Tuning a helical minibinder against a nematode BTB domain protein

The site on this BTB domain-containing protein, from the Meloidogyne incognita group, posed a problem of mixed chemistry. Its helices exposed aliphatic and aromatic side chains among acidic and basic ones, so a binder had to cover a greasy surface while accommodating the charges around it.

Target sequence: MLEFFYSGTVSDDKMKSHVDDIFAIAHKYQVEMLKCLCERFMSSDINNENMVKYCGIINLYDTPILEKACTDYIRVNGKNFLKSKEWEEIKNNYQSVVPRFLESIVENLDK

Starting binder, 69 residues: SNSSRVREERMEILMRMLEIVQELYQKLMEEEEEESSEDKEEDAALIEEAAAFVAEAIEEIFDEEQNNN

The predicted pose of the binder on its target:
């Protein structure tokens, strides 16, 4: 089986701590590529559960790659995701991110 | 499948991140010869924690690839 024992599944606290460390290092040593790679890694694995964590990161940092990926996730999965408890949590805790998602979603409706 | 291609991309990203973090660590150690400060010890700890995270993620992806085959 595929899920051999994520007893050590990365918790919300561990994920945020590692991203904070990586972004701080990238900023201090001016290695933008490291920040971009971190964003691309997160963007390659998006689901309802980690959307909450990623919106927290988008709320704290300038993360255009991750933000676009999360917006795309909502566009593709929106009927189910917007009804989810995770979306309610995002609306309650990361209010500044919601208008950016809505604007991007509306913009793509004309296509 | 799409999941196999995604795992390959994630592995490549992590390997590139590890190379960068290791290079930063080496550069930080070289700065101690010209400049020294207690802040470098804190930065070294942060870099080591980032490297450990990347290495763990690589191992998790590698273990998943083995189990899928």
């Amino acid at each position: 089986m595929l899920e051999f024992f994520y007893s050590g599944t990365v918790s919300d606290d561990k994920m945020k701590s590692h991203v904070d460390d990586i972004f701080a290092i990238a900023h201090k040593y001016q290695v933008e590529m490291l920040k971009c790679l971190c964003e691309r890694f997160m963007s390659s694995d998006i689901n309802n559960e980690n959307m909450v964590k990623y919106c927290g990161i988008i709320n704290l940092y300038d993360t255009p790659i991750l933000e676009k990926a999360c917006t795309d996730y909502i566009r593709v999965n929106g009927k189910n995701f917007l009804k989810s408890k995770e979306w309610e949590e995002i609306k309650n805790n990361y209010q500044s991110v919601v208008p950016r998602f809505l604007e991007s979603i509306v913009e793509n409706l004309d296509k | 499948s799409n999941s196999s291609r995604v795992r390959e991309e994630r592995m490549e990203i992590l390997m590139r991140m590890l190379e960068i973090v290791q290079e930063l660590y080496q550069k930080l150690m070289e700065e101690e010869e010209e400049e020294s400060s207690e802040d470098k010890e804190e930065d070294a700890a942060l870099i080591e924690e980032a490297a450990a995270f990347v290495a763990e993620a690589i191992e998790e992806i590698f273990d998943e690839e083995q189990n899928n085959n």

At the start, binder helix 1 ran from target F41 past L37 and L34 to Y29, while helix 2 lay along target H18, I22, I25 and K28. All structures and binding outcomes here were computed, not measured. Each trial edited the best design so far, called the incumbent.

1. Given V21M and E64Q, the model expected improved binding. In helix 1, binder V21 had touched only target L34, whereas the longer methionine also reached I22. Position 64 in helix 2 had no lasting contact before or after. Fuller hydrophobic packing at 21 was the likelier cause, although neighbouring contacts also shifted and neither edit was tested alone. Both were carried forward.

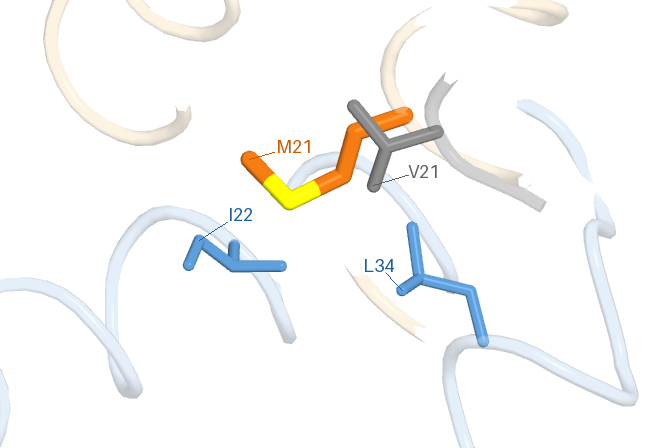
V21M beside target I22 and L34, with the old side chain gray, the new one orange and target residues blue. Each close-up shows one of several predicted models, with close polar atoms joined by dashes; the discussion ignores those that don't recur across predictions.

2. Variant L46I had a predicted affinity similar to the incumbent's. Either isomer at this helix 2 position rested against target D21 and I25, suggesting that the placement of the branch mattered little. Leucine stayed.

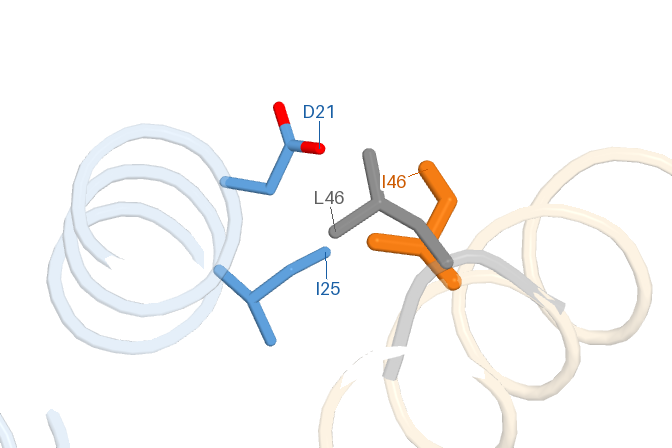
L46I with target D21 and I25.

3. For the variant with R10E and D43R, predicted affinity declined sharply. Binder R10 in helix 1 had paired with target D12, lain against F41 and hydrogen bonded to S44. Binder D43 in helix 2 had paired with target K28 and hydrogen bonded to Y29. Reversing both charges could have turned attraction into repulsion, but the variant could not be placed reliably on the target, and the blame could not be divided. Both edits were dropped.

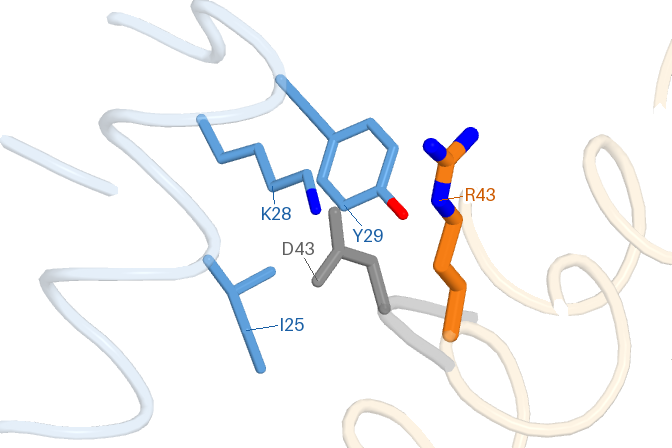
D43R with target I25, K28 and Y29.

4. For L24W, the model expected binding to fall steeply. The helix 1 leucine had sat against target Y29 and V31, and tryptophan added I25, A26 and L34. However, binder I20, L28 and L46 lost contact with target L34, Y29 and D21, respectively. The bulky indole probably made room for itself at its neighbours' expense, and it was not kept.

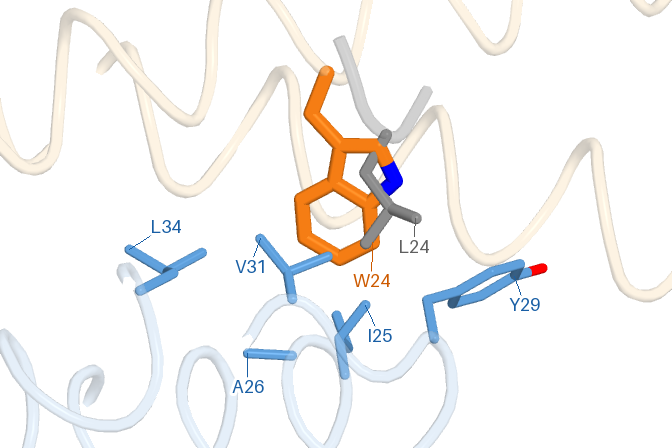
L24W with target I25, A26, Y29, V31 and L34.

5. Given L14V and R16K, both in helix 1, the model expected diminished binding. Valine still met target F41, and lysine still met L37 while avoiding the close approach to positively charged target R40. These contacts did not explain the loss, though the shorter valine may have covered F41 less well. The incumbent stood.

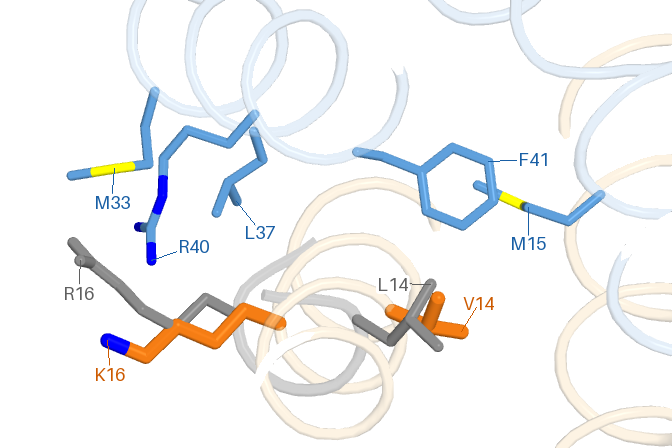
R16K and L14V with target M15, M33, L37, R40 and F41.

6. The variant combining I13W and L46H had far lower predicted affinity than the incumbent. Binder I13 in helix 1 had nestled among target L37, R40 and F41, but tryptophan kept only F41. Histidine at 46 held target I25 and lost D21, and binder M17 came off target I22. A poorly fitting indole was a plausible cause, but histidine may have contributed. Neither edit was retained.

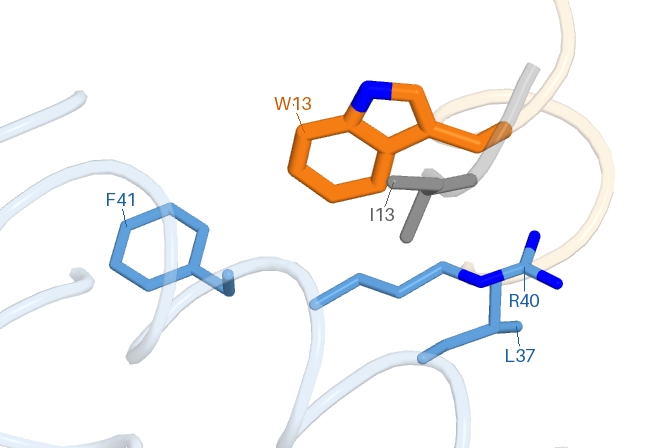
I13W with target L37, R40 and F41.

7. For the E60H variant, predicted affinity held steady. This helix 2 position traded a hydrogen bond to target S11 for a glancing contact with D12. The bond was apparently worth little, as is common where water competes for polar groups. Glutamate stayed.

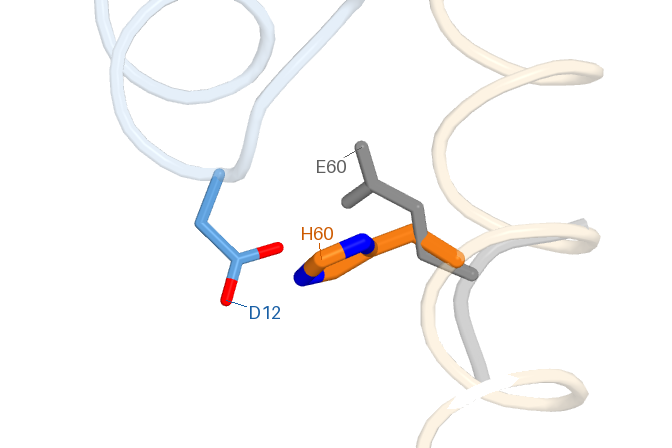
E60H near target D12, with the old binder superimposed on the new pose.

8. For R10L with I13L, the model expected binding to hold. Leucine at 10 gave up the polar links to target D12 and S44 but lay against V10 and F41, while leucine at 13 preserved the contacts with L37, R40 and F41. New hydrophobic contact may have offset the lost bonds. The pair was not adopted.

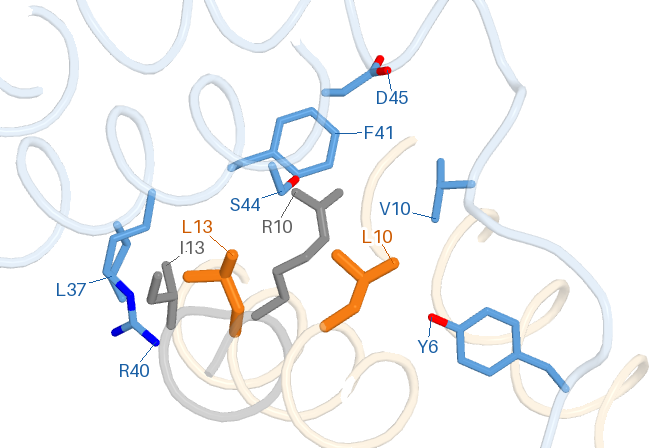
I13L and R10L with target Y6, V10, L37, R40, F41, S44 and D45.

9. Given L24M, the model expected essentially unaltered binding. Methionine met target Y29 and V31 just as leucine had. Set beside the tryptophan result, this suggested a space suited to a medium-sized nonpolar chain. The incumbent kept L24.

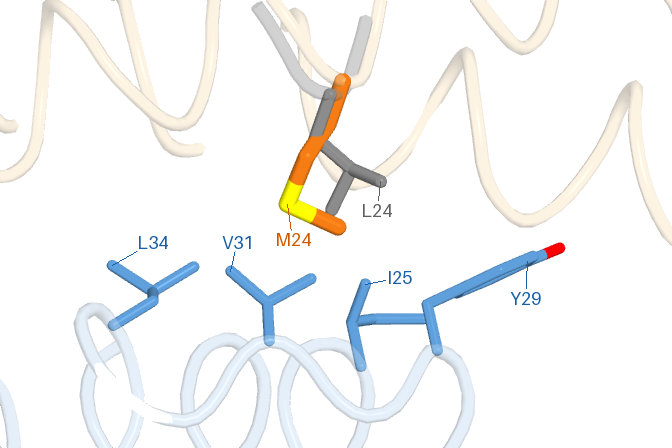
L24M with target I25, Y29, V31 and L34.

10. Variant A51I roughly matched the incumbent in predicted affinity. Neither residue at this helix 2 position engaged the target consistently, so the added hydrophobic surface had no partner there. Alanine remained.

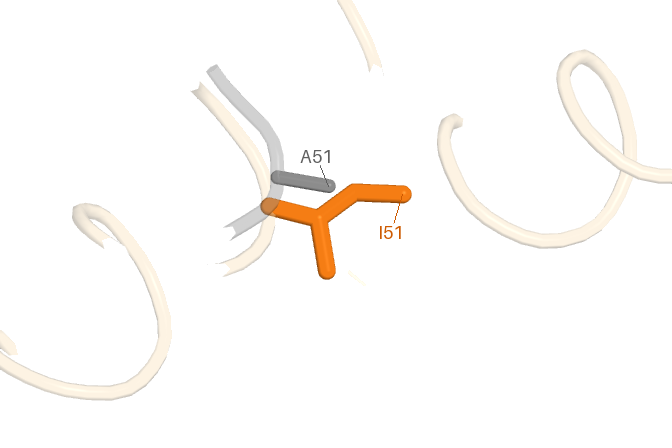
A51I, with no target residue near enough to draw.

11. For the R16N variant, computed affinity stayed level. Asparagine still touched target L37 and removed the positive charge near target R40. That repulsion was presumably mild, or its relief was balanced by a smaller side chain's poorer packing. The edit was left out.

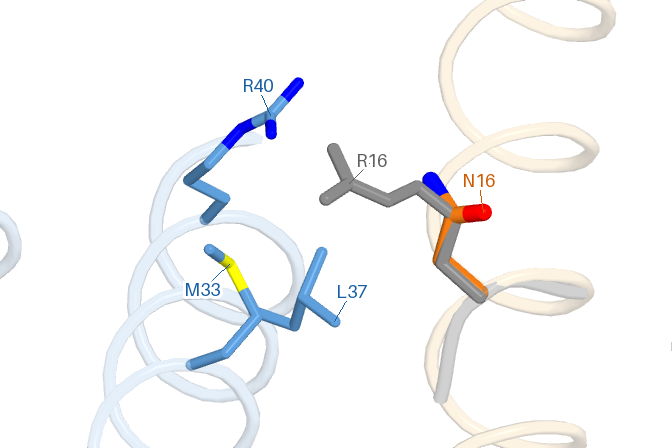
R16N with target M33, L37 and R40.

12. For I13M, the model expected binding to fall. Methionine retained target R40 and F41 but lost L37, and binder M17 again left target I22. Tryptophan had also lost L37, whereas leucine had kept it, so a compact branched chain seemed to bridge these residues best. Isoleucine stayed.

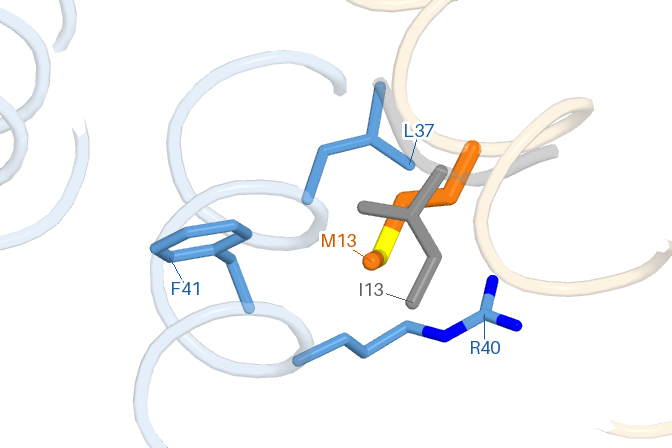
I13M with target L37, R40 and F41.

13. Given A57L, the model expected stronger binding. The helix 2 alanine had made no persistent contact, but leucine reached target F41, already bordered by binder R10, I13 and L14. Burying more of that ring probably supplied the gain, despite shifts that took binder M17 and M21 off target I22. A57L joined the incumbent.

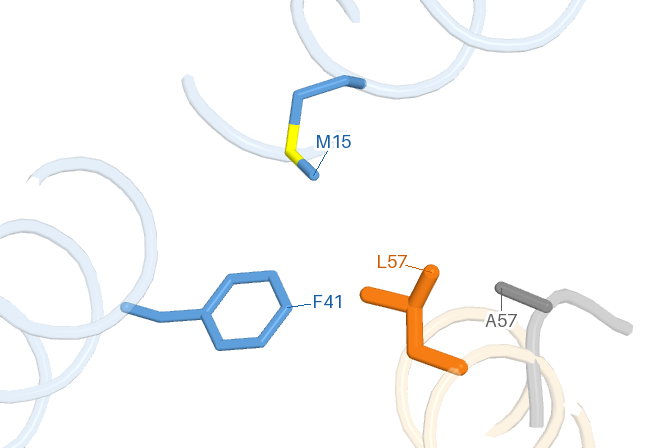
A57L with target M15 and F41.

14. Variant D43W had higher predicted affinity than the incumbent. Tryptophan surrendered the salt bridge to target K28 and the hydrogen bond to Y29, but remained against both residues and I25, and extended to A24. Elsewhere, binder M17 regained target I22, while binder L28 left Y29. A broad ring covering nonpolar surface, perhaps including the lysine's carbon chain, appeared to outweigh the polar bonds. The edit was carried forward.

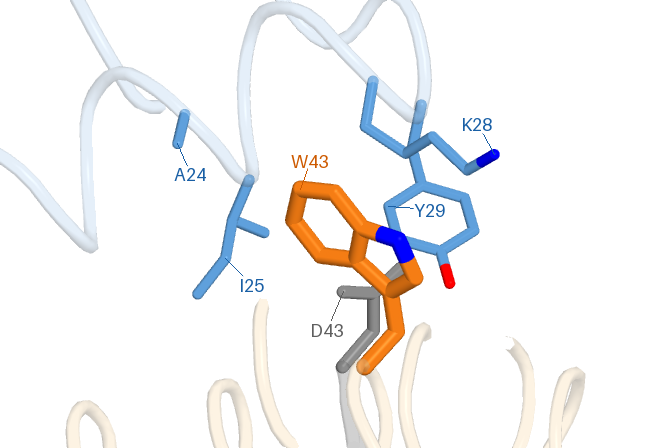
D43W with target A24, I25, K28 and Y29.

15. For the S3E variant, modelled affinity held steady. At the start of helix 1, neither serine nor glutamate found a stable partner on the target. Serine was retained.

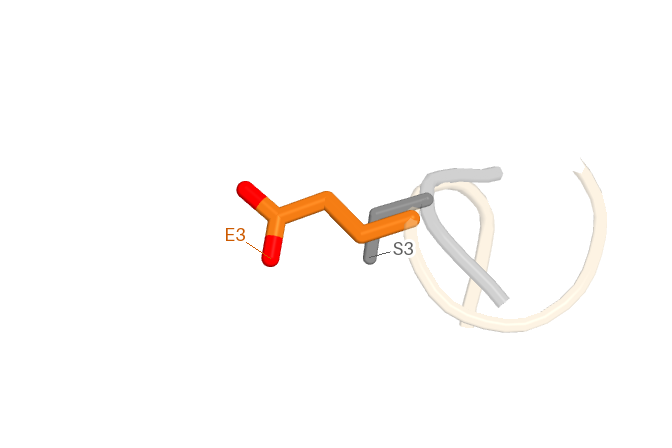
S3E, with no target residue within drawing range.

16. For I20K, the model expected binding to drop. The helix 1 isoleucine had covered target M33 and L34, whereas lysine only grazed them and L37. Binder I47 also lost target Y29. This nonpolar patch probably offered nothing to repay stripping water from a charged group, and the edit was discarded.

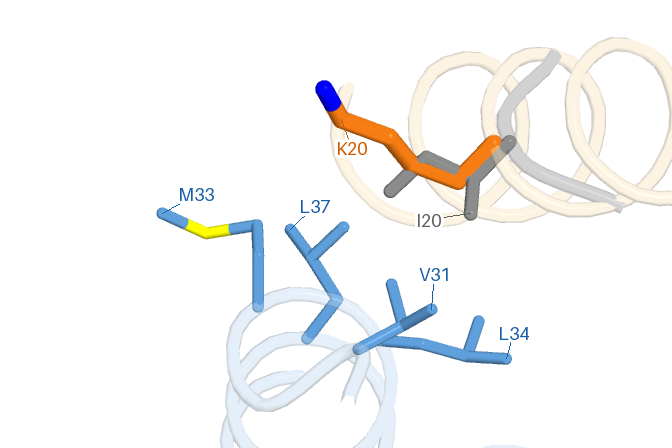
I20K with target V31, M33, L34 and L37.

17. Variant L46N was comparable to the incumbent in predicted affinity. Asparagine lost target D21 and merely brushed I25, which implied that leucine's contacts there contributed little. The incumbent was unchanged.

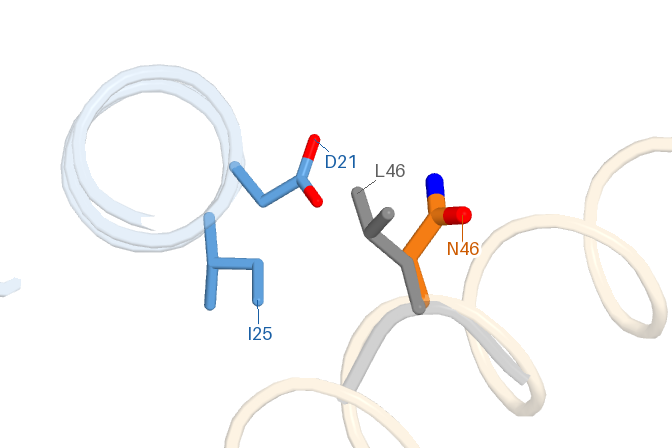
L46N with target D21 and I25.

18. For the L57M variant, predicted affinity remained about the same. Methionine also leaned on target F41, suggesting that nonpolar reach mattered more here than exact shape. Leucine was kept.

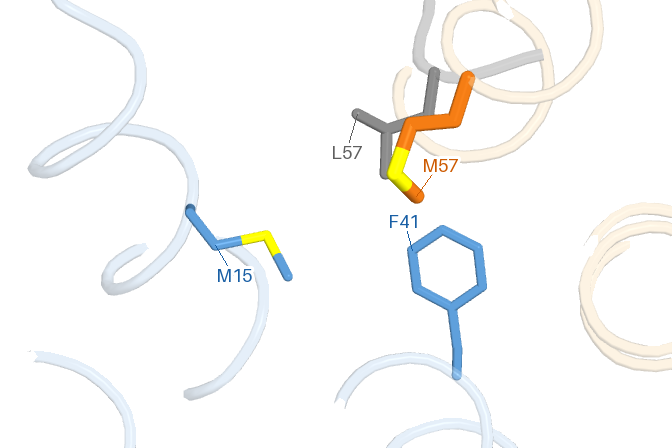
L57M with target M15 and F41.

19. For R10Y, the model expected binding to fall a long way. Tyrosine stayed on target F41 but lost arginine's contact and hydrogen bond with S44, and binder I47 came away from target Y29. The missing bond was an incomplete explanation, since R10L had lost it without penalty, albeit alongside I13L in an earlier incumbent. The rigid ring may have shifted how the binder sat. Arginine stayed.

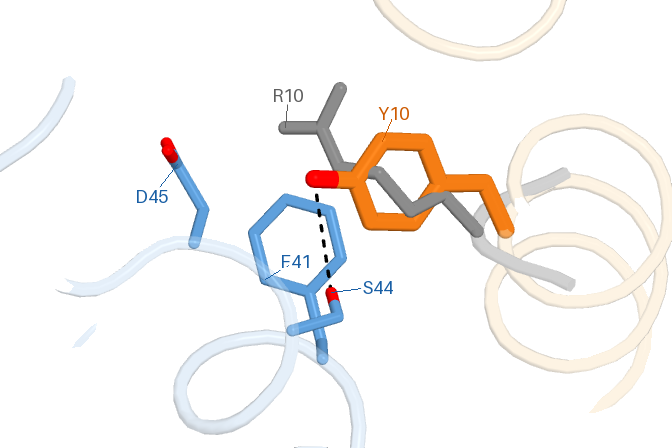
R10Y with target F41, S44 and D45.

The best design overall came from trial 14 and carried V21M, D43W, A57L and E64Q. It was predicted to bind far better than the start, with a confidently modelled interface.

Final binder: SNSSRVREERMEILMRMLEIMQELYQKLMEEEEEESSEDKEEWAALIEEAAAFVAELIEEIFDQEQNNN

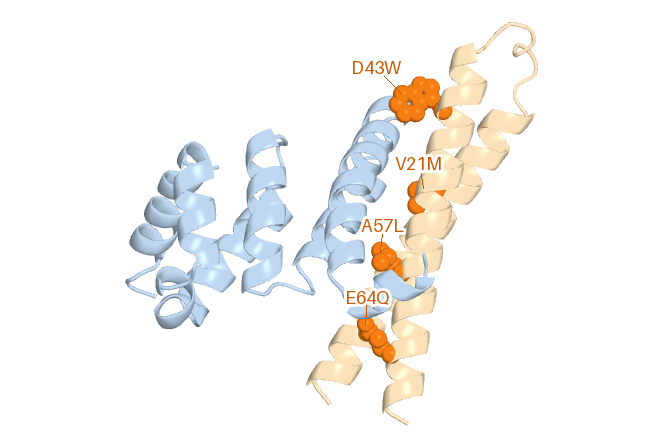
The final complex, with the target pale blue, the binder pale orange and side chains that differ from the start as orange spheres.

The predictions favored broad nonpolar coverage with closely fitted side chains. On binder helix 1, that meant a branched aliphatic residue at 13 against target L37, R40 and F41, a hydrophobe at 20 over M33 and L34, and leucine or methionine at 24 against Y29 and V31. Binder M21 and L14 also looked preferable, though only from paired edits. On helix 2, the predictions favored tryptophan at 43 across target A24, I25, K28 and Y29, and leucine or methionine at 57 to reach F41. Binder M17, I47 and F53 lay in the interface but were never varied, while positions 3, 16, 46, 51 and 60 tolerated the single edits tried.

The substitutions to avoid, by these predictions, were tyrosine at binder position 10, methionine at 13, lysine at 20 and tryptophan at 24. Tryptophan at 13 and reversed charges at 10 and 43 were also suspect, although each was seen only in combination.